# A minibinder against the helical face of a DUF2378 protein

The starting design was a 64-residue minibinder with a long N-terminal loop and two helices, set against a bacterial DUF2378 family protein. All structures and binding effects described here were predicted by computer, not measured.

Target: MKPGKPVPLAERLVYIQVVEGLLQHGLRGRLSPRLRLRLRQAGIDVDRPLLPAYPVTLWVHCLRIIAEETWPSVPLEQAFRNLATAHVEGYGQTLIGRAVYGVMRLLGPRRLVQRLPQTLRATDNYTEALLTERGPTAYELRMNSALDCPGYSEALFEGLLRMGGGESPHATTLSVEDGHTTYLLTWTER

Starting binder: MSYPLDFDDGEFDKALRDPDGKPNREKVEKLKELLEAAIKEAERQGNTFLRDSLEDAYDAVSEF

The predicted pose of the binder on its target:
């Protein structure tokens, strides 16, 4: 399947499927009054029903607010990694995430990675991803976007791989060029 | 072309069967329950791509 027409940045949306996992579950017990206020001022009112979708630029801004407020004493990259870990855990508590993780864990990490492009496409209106197999436990994932959240995507992919049964999962950014980001995803089989 | 979300019962075959080759009813029923709830929620959210992908998984599991 060929990539479709690129969605302009101003039209890129993240769906509630992703947002609810973090805000309603992953951050349960961590949404201080100050954090709630900062998120409302940025455009997400967590005290009201979540919208079906949010602009990606607003979502990225909110991710930075949460990382800074929740882990103010650690480097920002580590805070983003902590946030991604909480997000992976919170997604697994949603109705959709419970089923997705159930399938992923049943099929194992290789099948999980092979299905990442479609899994990612279900979370927003703009992500297109291509896989290149480098070995039985090593894949390159080339995406048509990147979050300006250093460490977040890597920790998210590591968390997903771990949820799918991958041991010692690792994700690293190989390149960022022309609006695309390529990750190397690896794990061990034991 | 094969799409990554196009499940078939071959992908579930080893995972949903006991060593004697018979379907594990507990695993099959549990996964069907999770998928049913997720399909309903994806529909409520208006995410038809996700709903259709989950329905494909449900259909594959239902063959067991």
């Amino acid at each position: 399947m060929k990539p479709g027409k690129p969605v302009p940045l101003a039209e890129r949306l993240v769906y509630i499927q992703v947002v609810e996992g973090l805000l309603q579950h992953g951050l349960r017990g961590r949404l201080s009054p100050r954090l709630r206020l900062r998120l409302r001022q940025a455009g997400i009112d967590v005290d009201r029903p979540l919208l079906p979708a949010y602009p990606v630029t607003l979502w990225v801004h909110c991710l930075r607010i949460i990382a800074e407020e929740t882990w103010p004493s650690v480097p920002l990259e580590q805070a983003f990694r902590n946030l991604a870990t909480a997000h992976v855990e919170g997604y697994g508590q949603t109705l959709i995430g419970r089923a997705v993780y159930g399938v992923m864990r049943l099929l194992g990490p290789r099948r999980l990675v092979q299905r990442l492009p479609q899994t990612l496409r279900a979370t927003d209106n703009y992500t297109e991803a291509l896989l290149t197999e480098r070995g039985p436990t090593a894949y390159e994932l080339r995406m048509n976007s990147a979050l300006d959240c250093p460490g977040y995507s890597e920790a998210l992919f590591e968390g997903l791989l771990r949820m799918g049964g991958g041991e010692s999962p690792h994700a690293t950014t190989l390149s960022v060029e022309d609006g695309h980001t390529t990750y190397l995803l690896t794990w061990t089989e034991r | 072309m094969s799409y990554p979300l196009d499940f078939d019962d071959g992908e579930f075959d080893k995972a949903l069967r006991d060593p004697d080759g018979k379907p594990n009813r507990e695993k099959v029923e549990k996964l069907k329950e999770l998928l049913e709830a997720a399909i309903k929620e994806a529909e409520r959210q208006g995410n038809t791509f996700l709903r259709d992908s989950l329905e494909d998984a449900y259909d594959a599991v239902s063959e067991f």

The binder's loop lay across the target's Leu106, Leu107, Arg111 and Arg115. Helix 1 ran along the target's Leu95, Ile96, Arg98 and Ala99, while the beginning of helix 2 reached its Gln17, Arg121 and Ala122. Each mutant was compared with the baseline, the best design up to that point.

## The two helices

The first mutant, Leu31→Lys/Leu34→Trp/Ala38→Phe, remodelled helix 1. Leu31 had grazed the target's Gly102, Val103 and Leu106, Leu34 had rested on Arg98 and Ala99, and Ala38 on Ile96. Predicted affinity decreased sharply, and no reliable binding arrangement emerged. A charge and two large rings may have overwhelmed this close, mostly nonpolar contact, though their effects could not be separated.

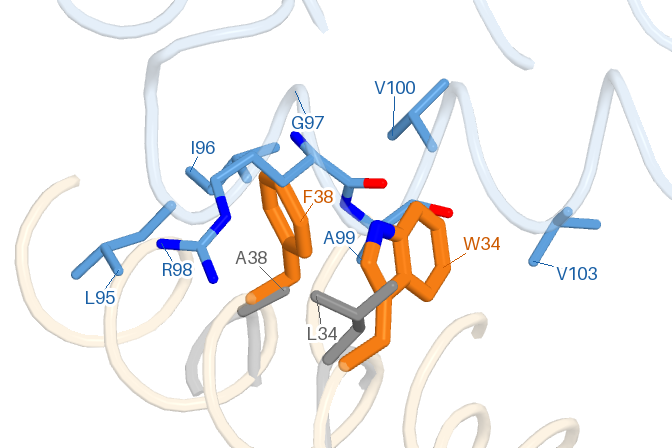
Leu34→Trp and Ala38→Phe overlaid on the baseline pose near target Ile96, Arg98 and Ala99, with old side chains gray, new ones orange and target residues blue. Here and below, any dashes link polar atoms that lie close in one sampled model; the text goes by what most predictions agree on, which may be fewer bonds.

In helix 2, Leu50→Val shortened a side chain that touched the target's Gln17, Ile96 and Ala122. This was expected to hurt badly. Valine kept Ile96 and Ala122 but missed Gln17, and the binder's Gln45 lost its hydrogen bond to target Glu20. Leucine's extra reach probably mattered, and valine is also less comfortable in a helix.

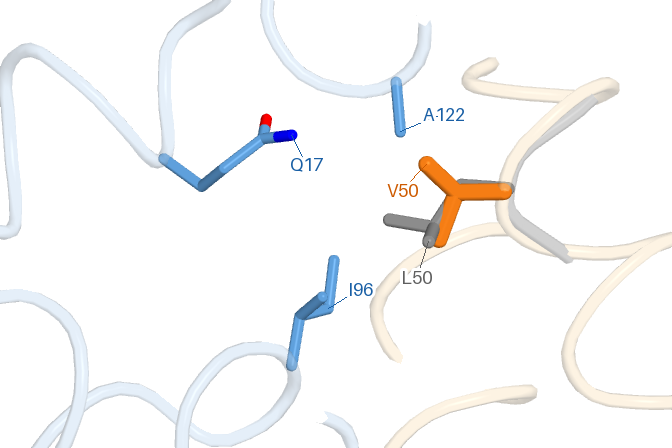
Leu50→Val among target Gln17, Ile96 and Ala122.

## The N-terminal loop and helix 2

Pro4→Asp replaced a loop proline that leaned on the target's Gln118. The mutant scored above the starting design and became the baseline. Asp4 itself found no lasting partner, but the pose shifted. The binder's Arg17 now hydrogen-bonded to the backbone of target Leu106, with Pro23 and Val28 gathering against that same leucine. Meanwhile, binder Phe7 left Val103 and Leu107, and Glu11 lost its salt bridge to Arg111. Removing the rigid proline may have let the loop settle differently.

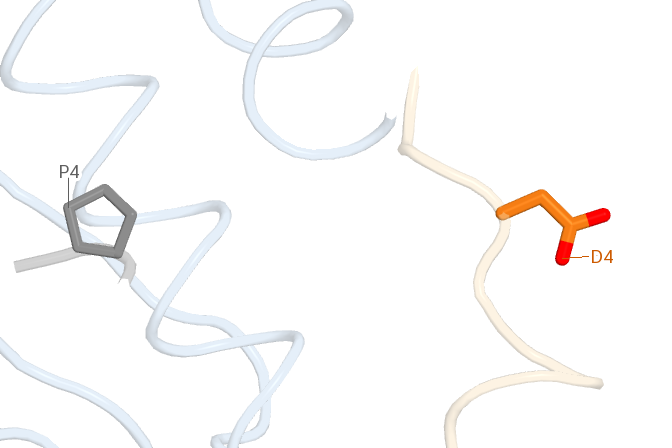
Pro4→Asp with the old binder overlaid on the new pose and no target residue close enough to draw.

Next came Asp9→Glu/Pro23→Met/Phe49→Met. Asp9 had no steady partner, Pro23 touched the target's Leu106, and Phe49 spanned Gln118, Arg121 and Ala122. Together the replacements were expected to reduce affinity. Met23 still reached Leu106, but Met49 lost Gln118, and in the shifted pose binder Arg17 and Val28 let go of Leu106. Flexible methionines may have held the arrangement less well than the rings they replaced.

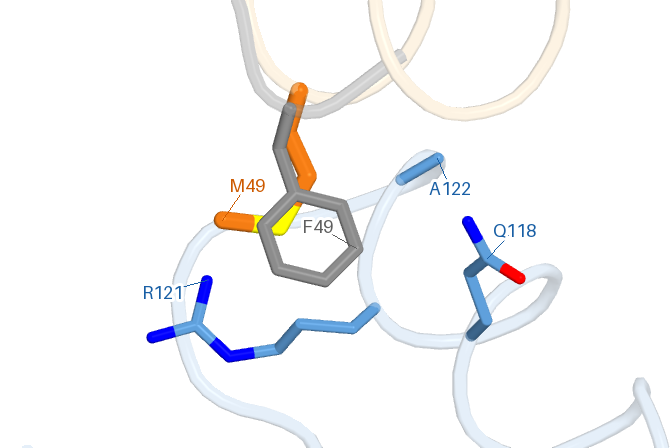
Phe49→Met beside target Gln118, Arg121 and Ala122.

Phe49→Met/Leu50→Trp/Ala57→Leu altered helix 2 from the residues facing the target's Ala122 down to the alanine on Val103. It scored far below the baseline. Trp50 reached additional target residues, Val100 and Thr123, while Met49 slid toward Tyr15 and Leu57 stayed on Val103. The binder's Asn47 traded its hydrogen bond with the Ala122 backbone for one with Gln17. Tryptophan's bulk may have pushed the binder out of position.

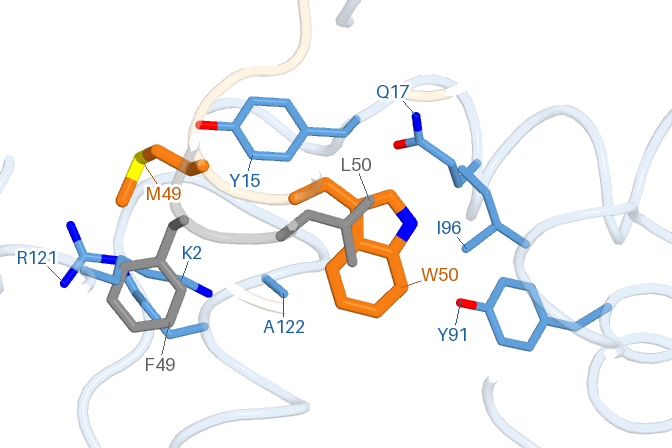
Leu50→Trp and Phe49→Met near target Tyr15, Gln17, Ile96, Arg121 and Ala122.

Ala57→Leu was then tried alone, enlarging the side chain against the target's Val103. Predicted affinity hardly moved, and the baseline stayed. Leucine added a contact with Arg115, while the backbone hydrogen bond between binder Ser53 and that arginine disappeared. The previous mutant's loss therefore probably came from positions 49 and 50.

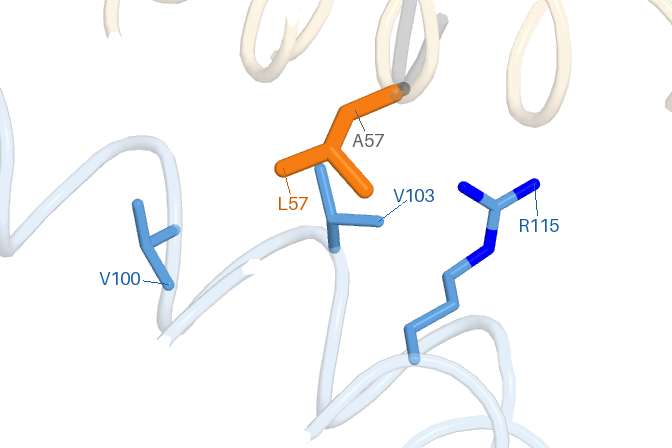
Ala57→Leu next to target Val100, Val103 and Arg115.

Ser53→Gln lengthened the residue that made this backbone hydrogen bond to the target's Arg115. The mutant scored level with the baseline and was set aside. Glutamine lay against Gln118 instead, apparently an even exchange between polar neighbours.

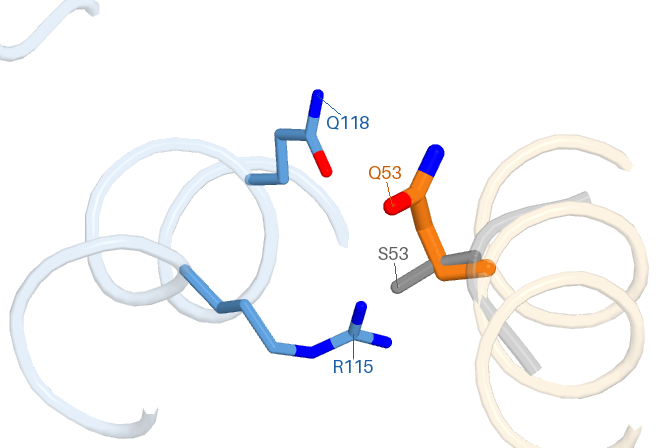
Ser53→Gln beside target Arg115 and Gln118.

## Around the target's Ile96 and Val103

Asp8→Tyr/Ala38→Glu/Leu50→Met combined a loop position lacking stable contacts with two residues that touched the target's Ile96. It was predicted to diminish binding severely, leaving no trustworthy pose. A carboxylate against isoleucine is a plausible cause, as is losing leucine's shape at position 50, but neither was isolated.

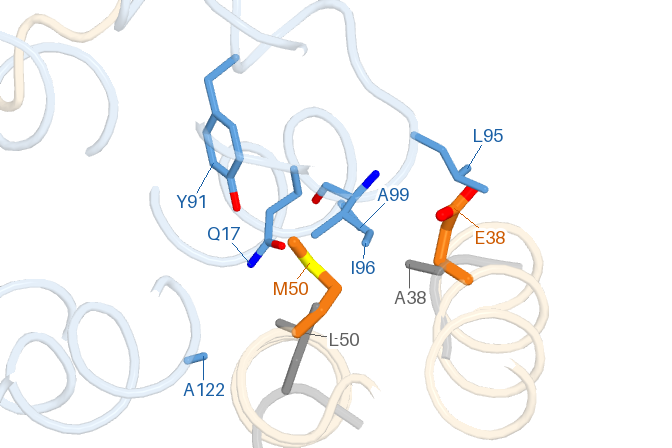
Leu50→Met and Ala38→Glu overlaid on the baseline pose near target Gln17, Ile96 and Ala122.

In Tyr3→Gln/Leu35→Val/Ala57→Glu, the old tyrosine had no steady partner, Leu35 sat on the target's Ala99 and Val103, and Ala57 on Val103. No real change in affinity was predicted, so the baseline remained. Val35 only brushed its partners, while Glu57 kept Val103 and formed a salt bridge with Arg115. Binder Ser53 switched its hydrogen bonding from Arg115 to Gln118. Gains and losses may have cancelled.

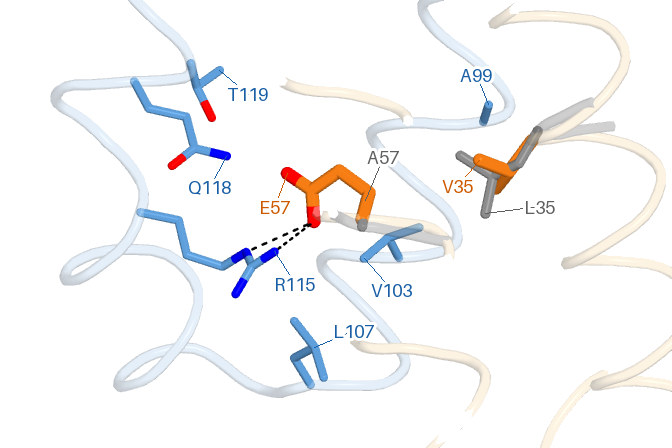
Ala57→Glu and Leu35→Val near target Ala99, Val103 and Arg115.

Leu35→Lys/Ala38→Val/Asp56→Asn changed the helix 1 residues over the target's Ala99, Val103 and Ile96, plus an aspartate at the fringe of Arg115 and Gln118. Predicted affinity decreased steeply, and the binder could not be placed with confidence. Lysine on a nonpolar patch seemed the likeliest problem, although the other replacements may have contributed.

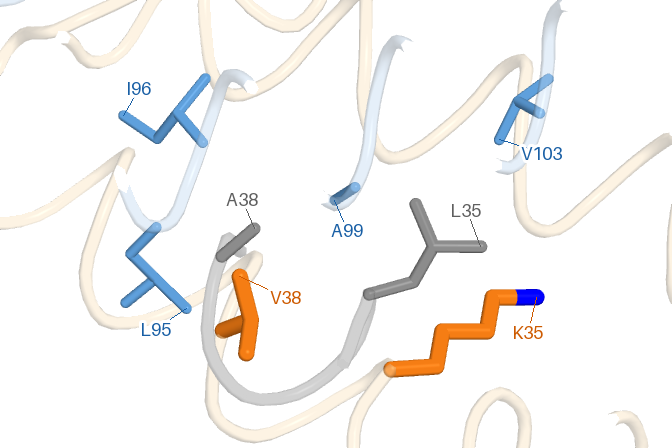
Ala38→Val and Leu35→Lys overlaid on the baseline pose near target Ile96, Ala99 and Val103.

Ala42→Ile enlarged a helix 1 residue that only skimmed the target's Ile96. This single replacement was expected to reduce affinity greatly, and it gave no dependable pose. Alanine's light contact apparently did not mean there was room to spare. Isoleucine may have collided with the target or disturbed the binder's own fold.

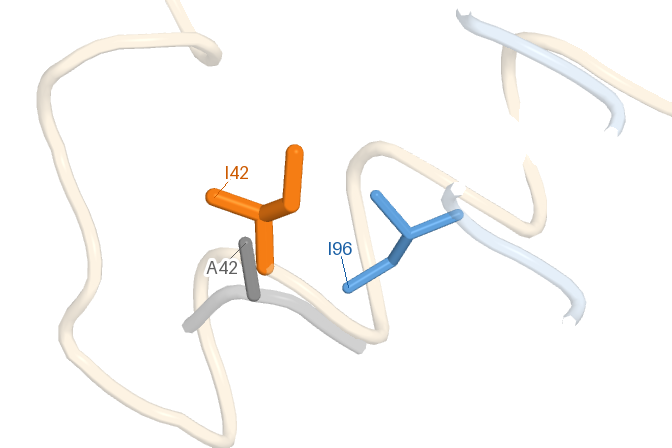
Ala42→Ile overlaid near target Ile96.

One turn earlier, Ala38→Thr modified another alanine facing the target's Ile96. It scored about even with the baseline and was not kept. Threonine touched both Leu95 and Ile96, while binder Glu41 lost Ile96. New salt bridges from binder Asp9 to Arg98 and Glu63 to Arg111 brought no net benefit. Since threonine and valine are similar in size, this pointed further toward Lys35 as the earlier problem.

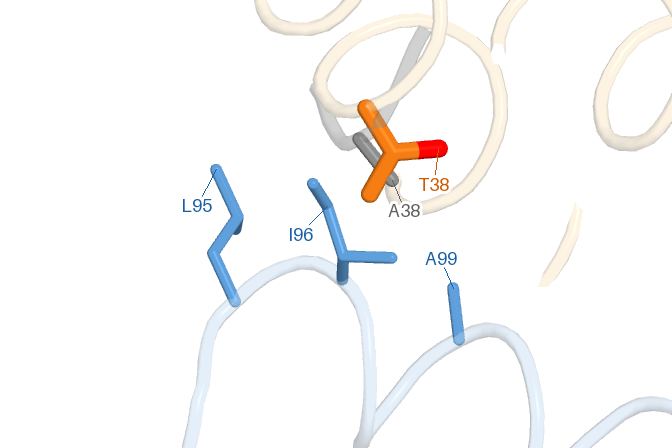
Ala38→Thr beside target Leu95, Ile96 and Ala99.

## The loops and the ends of the interface

Phe12→Tyr/Leu31→Lys/Val61→Ile involved residues that touched, respectively, the target's Arg105, its Gly102 and Val103, and its Leu106. The combination was expected to hurt considerably. As the pose moved, Tyr12 lost steady contact and Lys31 exchanged Val103 for Leu106. Ile61 stayed on Leu106, but binder Phe64 left it. Both mutants carrying Lys31 fared poorly, suggesting that charge is unwelcome there, though it was never tried alone.

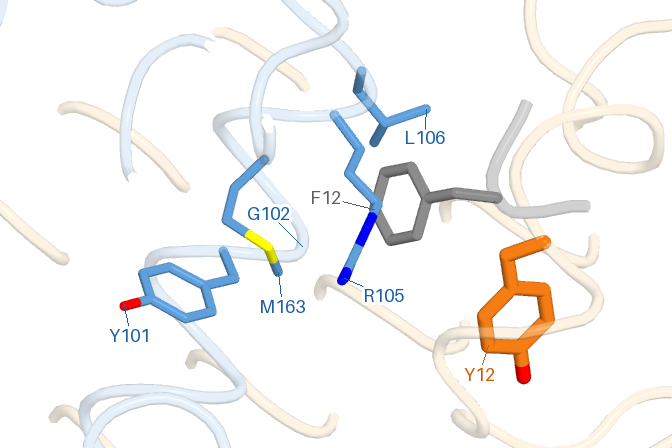
Phe12→Tyr near target Tyr101, Gly102, Arg105 and Leu106.

Between the helices, Asn47→Tyr replaced a residue that touched the target's Tyr15 and hydrogen-bonded to the Ala122 backbone. A large loss of binding was predicted, with no convincing pose. Tyrosine probably could not reproduce the short amide's hydrogen bond, and it may also have strained the turn.

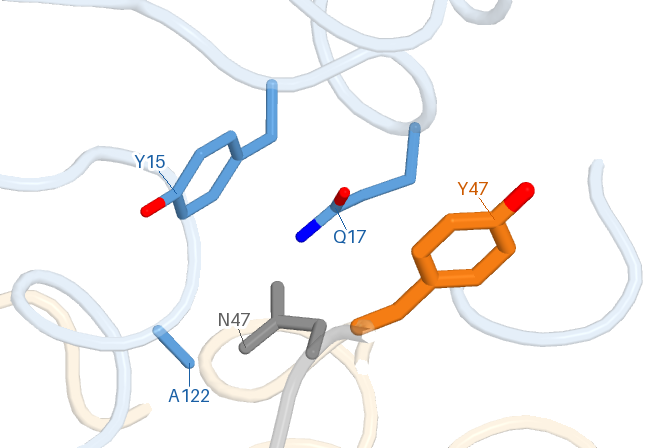
Asn47→Tyr overlaid on the baseline pose near target Tyr15, Gln17 and Ala122.

In Lys14→Asn/Arg17→Tyr/Glu33→Arg, only the old arginine had a steady contact, its hydrogen bond to the backbone of target Leu106. Predicted affinity increased, and this mutant became the baseline. Tyr17 preserved the hydrogen bond and also nestled against the leucine, which Pro23 no longer touched. Binder Asp13 gained a salt bridge to Arg105, while Asn14 and Arg33 made no lasting target contact. Tyrosine's mix of ring and hydroxyl is an appealing explanation, but the credit belongs to the replacements together.

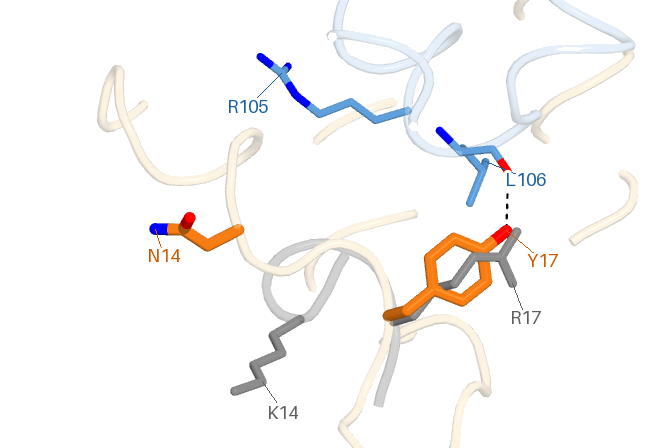
Arg17→Tyr and Lys14→Asn near target Arg105 and Leu106.

## The interface as a whole

The best design overall carried Pro4→Asp/Lys14→Asn/Arg17→Tyr/Glu33→Arg. It scored above the start and had a confidently predicted interface.

Final binder: MSYDLDFDDGEFDNALYDPDGKPNREKVEKLKRLLEAAIKEAERQGNTFLRDSLEDAYDAVSEF

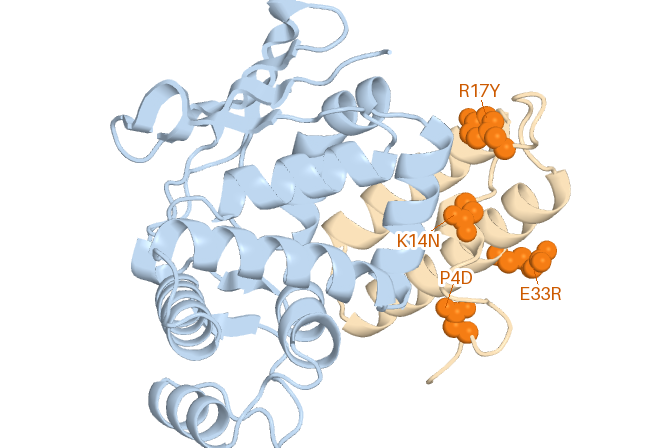
The final complex, with the target pale blue, the binder pale orange and side chains that differ from the start shown as orange spheres.

The predictions favor a snug nonpolar surface along the target's helical stretch from Leu95 to Leu107. Binder Leu31, Leu34 and Leu35 supplied much of it, with small side chains at 38 and 42 beside target Ile96. Position 38 accepted threonine, whereas alanine was clearly preferred over isoleucine at 42. Near target Ala122, the models favor leucine at 50 and asparagine's backbone-directed hydrogen bond at 47, with weaker evidence for phenylalanine at 49.

Around target Leu106, they favor nonpolar contacts, such as those from binder Leu16, Val61 and Phe64, alongside a residue like Tyr17 that can also bond to the backbone. Acidic side chains at 13 and 63 paired with target Arg105 and Arg111, although extra salt bridges did not reliably raise predicted affinity. Positions 53 and 57 were forgiving. The predictions argue against added bulk near target Ile96, a shorter side chain at 50 or a large ring at 47. Less directly, since they were only tried in combination, charges at 31, 35 and 38 also look best avoided.